The target is a BMC domain-containing protein from Bacillota, part of a family known for building the shells of bacterial microcompartments. The site spans a set of strands and their neighboring helices, mixing hydrophobic patches with charged side chains.

Target sequence: MTYKGALGLIETIGLSPAAAALDAATKTADVTCIGVEKVIGVGKVVSITINLAGDVSAVQAAVESGVNAANLVGTVVSSRVIPRPHSDVEKLISMFDKSKVEKKDEEKIEESKEKKEVKKSKK

The binder is a nanobody (VHH) that starts as: QVQLVESGGGMVQPGGSLRLSCAASGFEFGLAALSWVRRAPGKGPEWVSTIYGFRGPPSYADSVKGRFTISRDNAKNTLYLQMNSLKPEDTALYYCARLYISPSGDLSAHWGQGTQVTVSS

Predicted complex (target, then binder):
Amino acid sequence: MTYKGALGLIETIGLSPAAAALDAATKTADVTCIGVEKVIGVGKVVSITINLAGDVSAVQAAVESGVNAANLVGTVVSSRVIPRPHSDVEKLISMFDKSKVEKKDEEKIEESKEKKEVKKSKK
Amino acid sequence: QVQLVESGGGMVQPGGSLRLSCAASGFEFGLAALSWVRRAPGKGPEWVSTIYGFRGPPSYADSVKGRFTISRDNAKNTLYLQMNSLKPEDTALYYCARLYISPSGDLSAHWGQGTQVTVSS
Repeated sequence: MTYKGALGLIETIGLSPAAAALDAATKTADVTCIGVEKVIGVGKVVSITINLAGDVSAVQAAVESGVNAANLVGTVVSSRVIPRPHSDVEKLISMFDKSKVEKKDEEKIEESKEKKEVKKSKK
Repeated sequence: QVQLVESGGGMVQPGGSLRLSCAASGFEFGLAALSWVRRAPGKGPEWVSTIYGFRGPPSYADSVKGRFTISRDNAKNTLYLQMNSLKPEDTALYYCARLYISPSGDLSAHWGQGTQVTVSS
């Protein structure tokens, strides 16, 4: 089971400061990039948010270093460190559980070919 | 429009191997965190493995360590799960998932529809 204690978010304007933040953050501390999200705000401002995971102290150090590096080449809109009581695995599984009723009915696969379009229904 | 489509499932005898694929589109695949989750008949979902997009080693559930290998091919936007030394208890519907952080700062996921793996004599 994978355990991560905090989530770090760094939002920049444009790709160049985001890349600088990601590089500095991951070189400074033992954090993992979960991904990048592009956000188009009001007035067509495009921001890039990089998402980092790791233990709390590592994420704090990584975000500080990433923000500093990003500010050398562009603009940081915001940054956050969010301590989390649950691992990413626990959260992922909880989200899956919300859909488990729908998946219960997949046992319908027994049917023959000429009858499938008649019996096909979603559950 | 995020899409995740699993394939490669099937029937195999115990001790056999299968390689699952998850074709992805609609998001920045190269930096995304991606996971496999499985659900056996009559049981709840079980996390199998996660691979991250930038640095960091992949992780595995204890039940599959040493037998399964997660990998990704960013050029093809495809996630893989190589499953070796398969056991009847590996029988399940296998889903891939893309992890992301919502605009509100919450961890969220997009899910595929799953591919069936059946291990039986």

Residues are numbered sequentially along each chain, not by an antibody scheme. A script makes each variant by editing the current lead, the best binder so far. Every structure and outcome here is computed, not measured in a lab.

What do L31F, S59L and Y100H do to the starting design?

Prediction: Predicted affinity is lower, so the starting design stays. In CDR1, F31 still rests against target V36 but loses the backbone hydrogen bond to target G35. In CDR2, L59 gives up a faint contact with target T2, while H100 in CDR3 gains a hydrogen bond to target E37. The whole binder also shifts, and no single edit can be blamed.

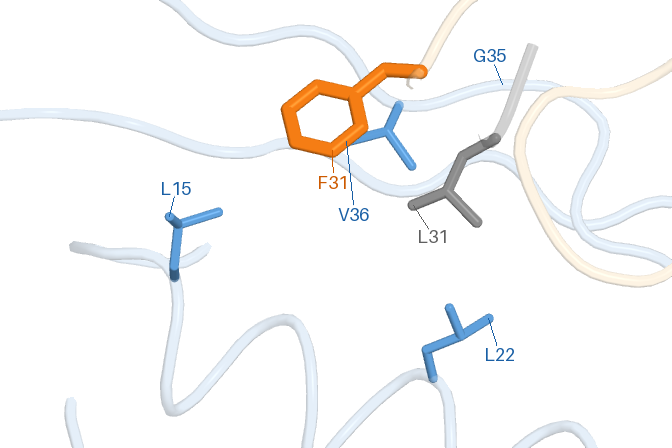
L31F near target L22, G35 and V36, with the old side chain gray, the new one orange and target residues blue. Dashes in these pictures mark polar contacts in a single prediction; the text counts only contacts that most of the models share.

What about G105D, in CDR3?

Prediction: The predicted effect is positive, and this variant becomes the current lead. Glycine only grazes target L7, R80 and I82. Aspartate settles against the latter two and forms a salt bridge with R80, so pairing that positive charge probably explains the gain.

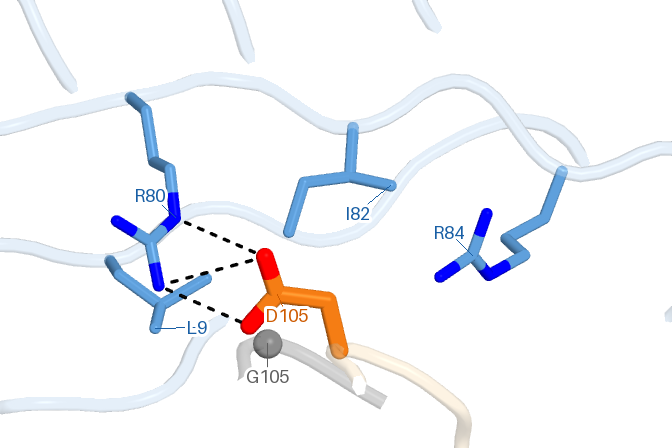
G105D beside target L9, R80, I82 and R84.

How do R55N, D105Y and A109Y fare together?

Prediction: Predicted affinity is much lower, and the binder cannot be placed reliably. The edits remove the charges behind the salt bridges from binder R55 to target D23 and binder D105 to target R80. They also put a large ring where alanine meets target M95. Any of these could contribute.

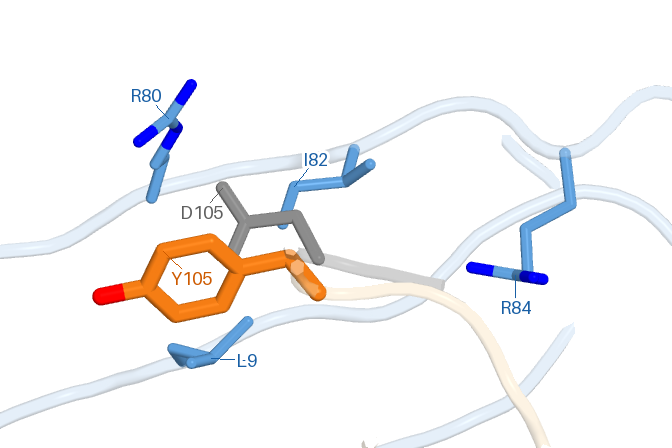
D105Y with target L9, R80, I82 and R84.

What happens with Y52L, in CDR2?

Prediction: The predicted effect is strongly negative. Tyrosine lies against target T32, and with leucine no dependable binding geometry emerges. A broad, flat ring may cover this strand in a way that a shorter, branched side chain cannot.

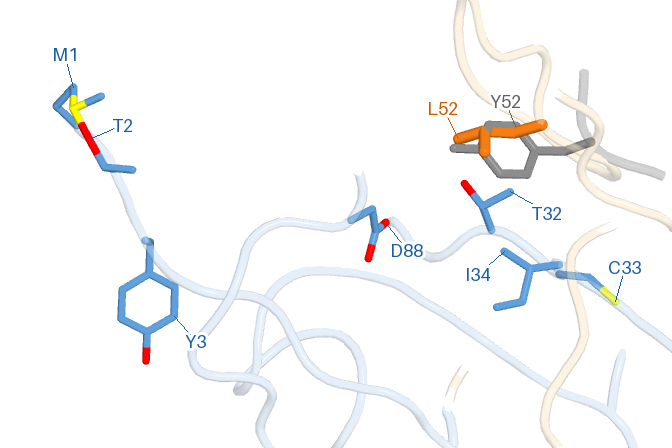
Y52L near target T32, C33, I34 and D88.

And R55V, in the same loop?

Prediction: Predicted affinity is far lower. Arginine forms a salt bridge with target D23 and a hydrogen bond to target T26, whereas valine merely leans on T26. The binder shifts and loses its backbone bond to target G35. Arginine's polar contacts seem to outweigh any repulsion from nearby target K27.

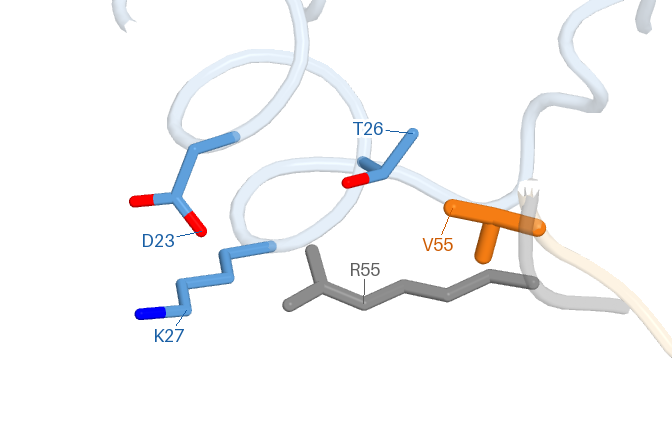
R55V beside target D23, T26 and K27.

What does S108F do in CDR3?

Prediction: It has a large negative predicted effect, leaving the binder's placement uncertain. Serine only brushes target M95, so lost contacts do not explain this. The ring may crowd the interface or disturb the loop.

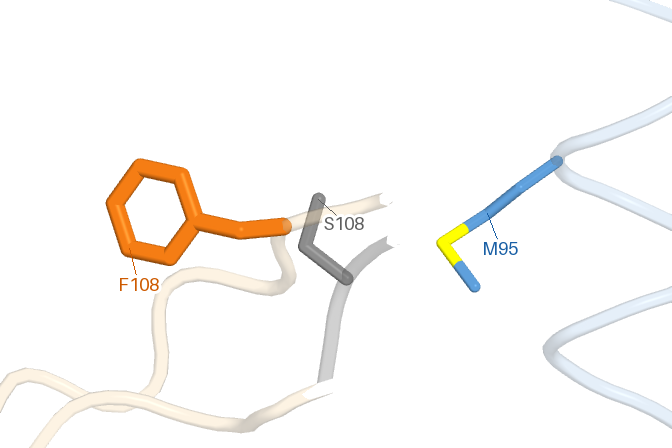
S108F overlaid on the lead's pose, near target M95.

How about L31F, F54Y and I101V?

Prediction: Predicted affinity is higher, and all three edits carry forward. Binder F31 lies across target L22, G35 and V36, though without the backbone bond to G35. In CDR2, Y54 keeps the ring against target L22 and T26 and adds a hydrogen bond to target D23. In CDR3, V101 retains isoleucine's contacts with target L7, L9 and N51. The credit belongs to the combination, especially as L31F also appears in an earlier losing variant.

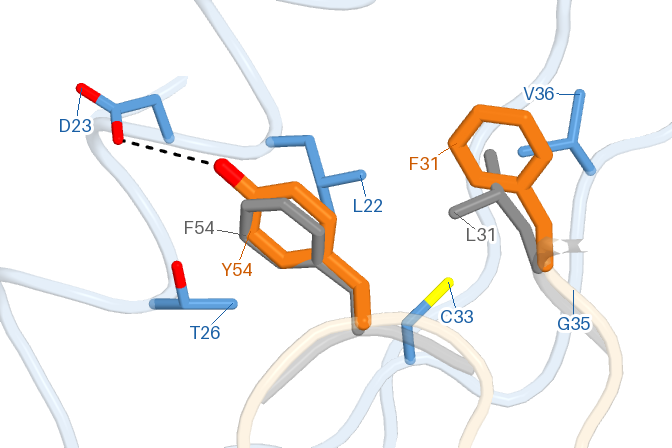
L31F and F54Y among target L22, D23, T26, G35 and V36.

Where do S35R, Y54V and S108N take the design?

Prediction: Predicted affinity ends up much lower, with no trustworthy arrangement of the complex. Valine removes the ring facing target L22, D23 and T26, and arginine puts a long, charged side chain near hydrophobic target L92. Both are plausible costs, but neither can be separated from S108N.

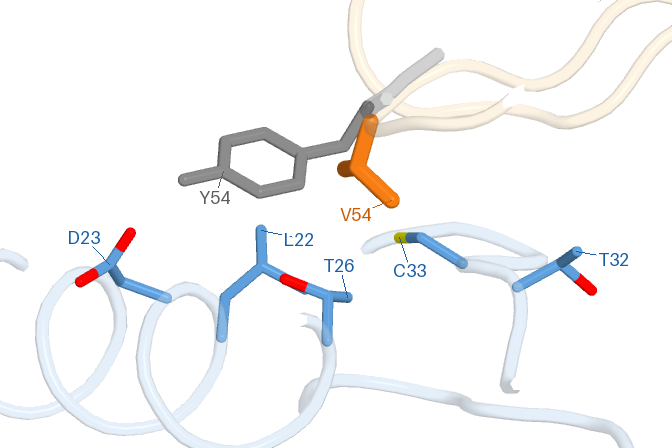
Y54V overlaid on the lead's pose, near target L22, D23 and T26.

What follows from V101W alone?

Prediction: The predicted effect is negative. Valine contacts target L7, L9 and N51, but tryptophan keeps only L7, and binder D105 loses its salt bridge to target R80. The bulky ring probably fits this patch poorly and displaces the neighboring part of CDR3.

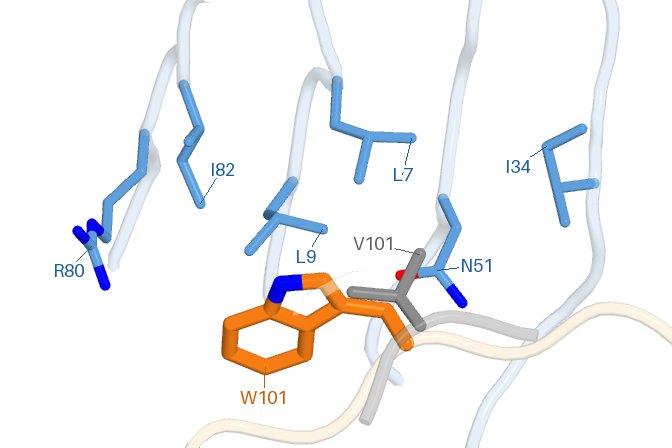
V101W among target L7, L9, N51 and R80.

What if F31P, G53A and S108N come together?

Prediction: Predicted affinity is far lower, and the binding mode is unresolved. Proline removes the ring that covers target L22, G35 and V36 and constrains the CDR1 backbone. Alanine adds bulk where glycine skims target C33, and asparagine does so near target M95. Altered loop shapes are a possible cause.

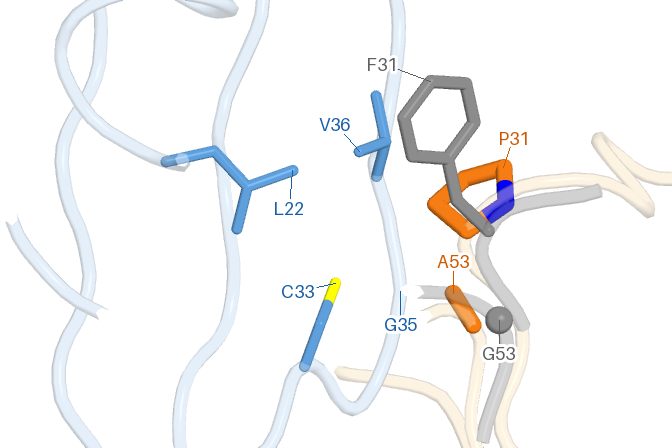
F31P and G53A overlaid on the lead's pose, near target L22, C33, G35 and V36.

How does the binder respond to Y52L, Y54L and Y100L?

Prediction: The predicted effect is sharply negative, and no reliable complex emerges. The binder loses rings beside target T32, L22 and E37, along with the hydroxyl that bonds to target D23. Y52L is already very costly alone, so this says little about the other two edits.

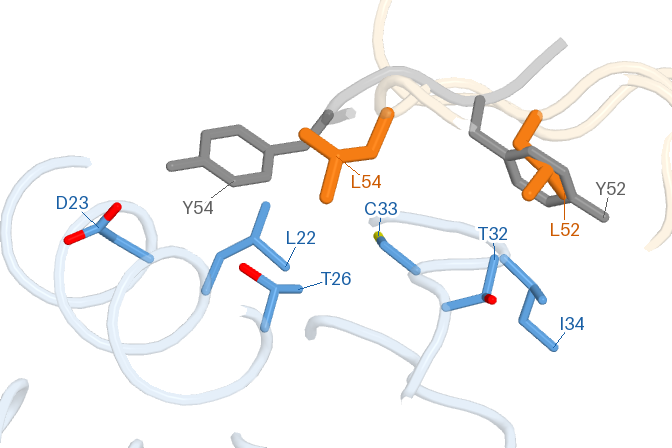
Y54L and Y52L near target L22, D23, T26, T32 and I34.

What comes of A97F, Y100N and L107H, all in CDR3?

Prediction: Predicted affinity is much lower. In the lead, binder L107 rests against target D88 and K91, while binder A97 lightly meets target L92 and binder Y100 skims target I34 and E37. The variant cannot be positioned with confidence, so crowding at 97 and poorer packing at 100 or 107 remain guesses.

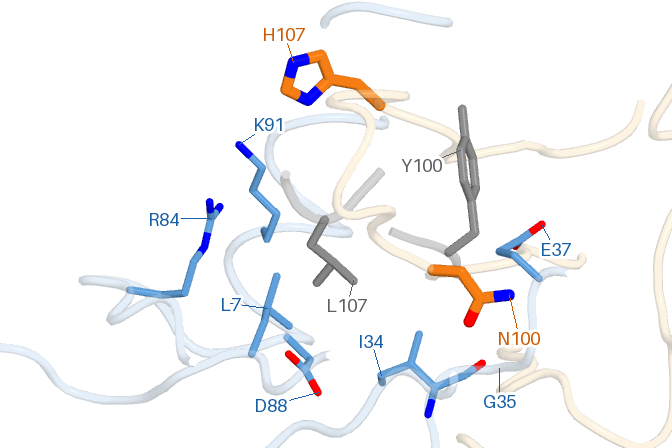
L107H and Y100N overlaid on the lead's pose, near target I34, E37, D88 and K91.

What about Y54F, D105G and S108I?

Prediction: Here the predicted effect is negative. Binder F54 lacks the hydrogen bond to target D23, G105 lacks the salt bridge to target R80, and I108 still hardly reaches target M95. A new backbone hydrogen bond from binder S104 to target R80 apparently does not compensate. This fits the earlier benefit of G105D, without isolating it again.

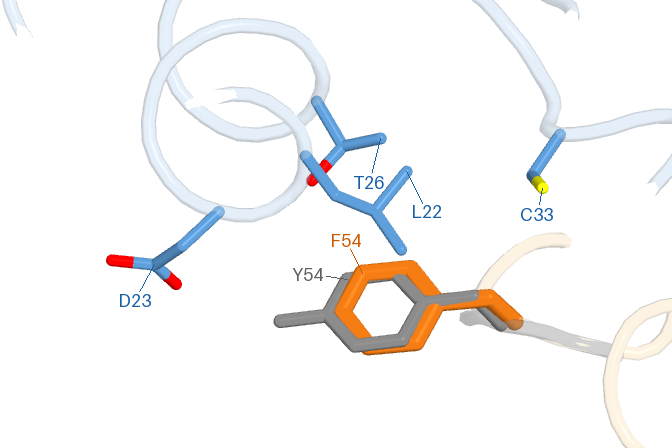
Y54F beside target L22, D23, T26 and C33.

And A32S, Y54F and P57G?

Prediction: Predicted affinity is higher, making this the current lead. Binder F54 loses the hydrogen bond to target D23 but stays against target L22, D23 and T26 and now reaches C33. Binder Y52 also gains contact with target I34. Binder S32, like the alanine before it, only grazes target I34 and G35, and position 57 has no lasting contact either way. Those two edits might act through loop shape, but the contacts do not settle the cause.

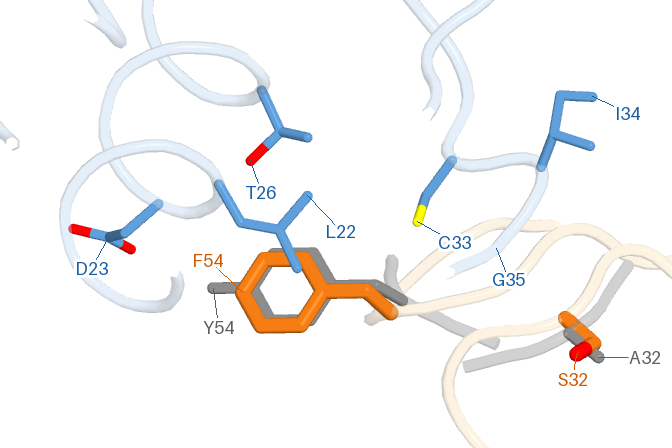
Y54F and A32S near target L22, D23, T26, C33, I34 and G35.

What does Y100L do by itself?

Prediction: Its predicted effect is strongly negative, and the binder has no well-defined position. The tyrosine's faint contacts with target I34 and E37 do not explain so large a change. Its ring may instead support the shape of CDR3.

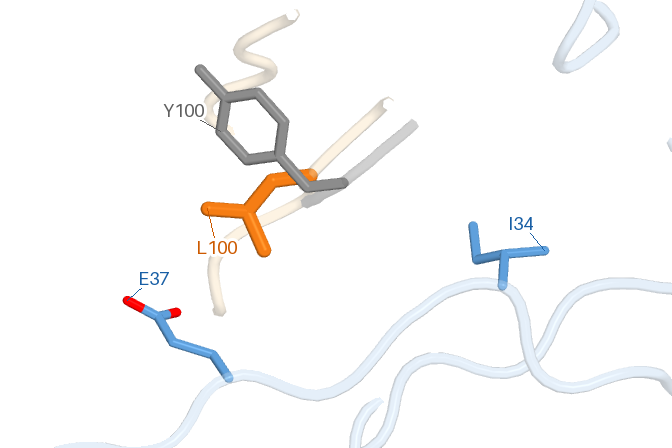
Y100L beside target I34 and E37.

How do A33V, Y52N and L99N play out?

Prediction: Predicted affinity is far lower, without a dependable model of the complex. In the lead, binder A33 makes a backbone hydrogen bond with target I34, which a branched valine might strain. The asparagines replace binder Y52, which covers target T32 and I34 and hydrogen-bonds to target D88, and binder L99, the hydrophobic partner of target L92. Their separate effects are unknown.

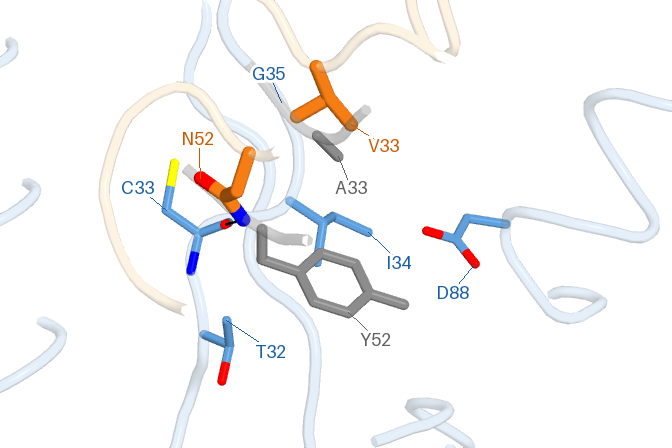
Y52N and A33V near target T32, C33, I34, G35 and D88.

The best design overall is the lead made by A32S, Y54F and P57G. It differs from the start by L31F, A32S, P57G, I101V and G105D, with position 54 back at phenylalanine. Its interface is modelled confidently, and its predicted affinity is much higher than the starting design's.

Final sequence: QVQLVESGGGMVQPGGSLRLSCAASGFEFGFSALSWVRRAPGKGPEWVSTIYGFRGGPSYADSVKGRFTISRDNAKNTLYLQMNSLKPEDTALYYCARLYVSPSDDLSAHWGQGTQVTVSS

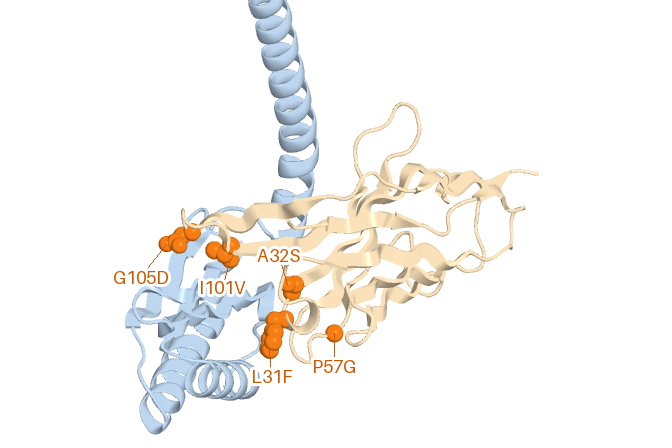
The whole final complex, with the target pale blue, the binder pale orange and side chains that differ from the start as orange spheres.

For this target, the predictions favor hydrophobic coverage supported by matched charges. Binder D105 pairs with target R80 and binder R55 with target D23, and single edits support both choices. Binder E28 and R98 form further, untested salt bridges with target K38 and E37.

Aromatic rings are favored at binder positions 52 and 100, with phenylalanine or tyrosine at 54 and a compact hydrophobic side chain at 101, facing target L7 and L9. The backbones of binder F31, A33 and G53 hydrogen-bond along the target strand from C33 to G35. The unedited framework residues V37, P45, W47 and W111 cover the target's helical patch around L92, I93 and F96.

The predictions argue against removing the charges at binder positions 55 and 105, swapping the tyrosines at 52 or 100 for leucine, and adding large rings at 101 or 108. As positions 100 and 108 show, a residue with little target contact is not necessarily free to change.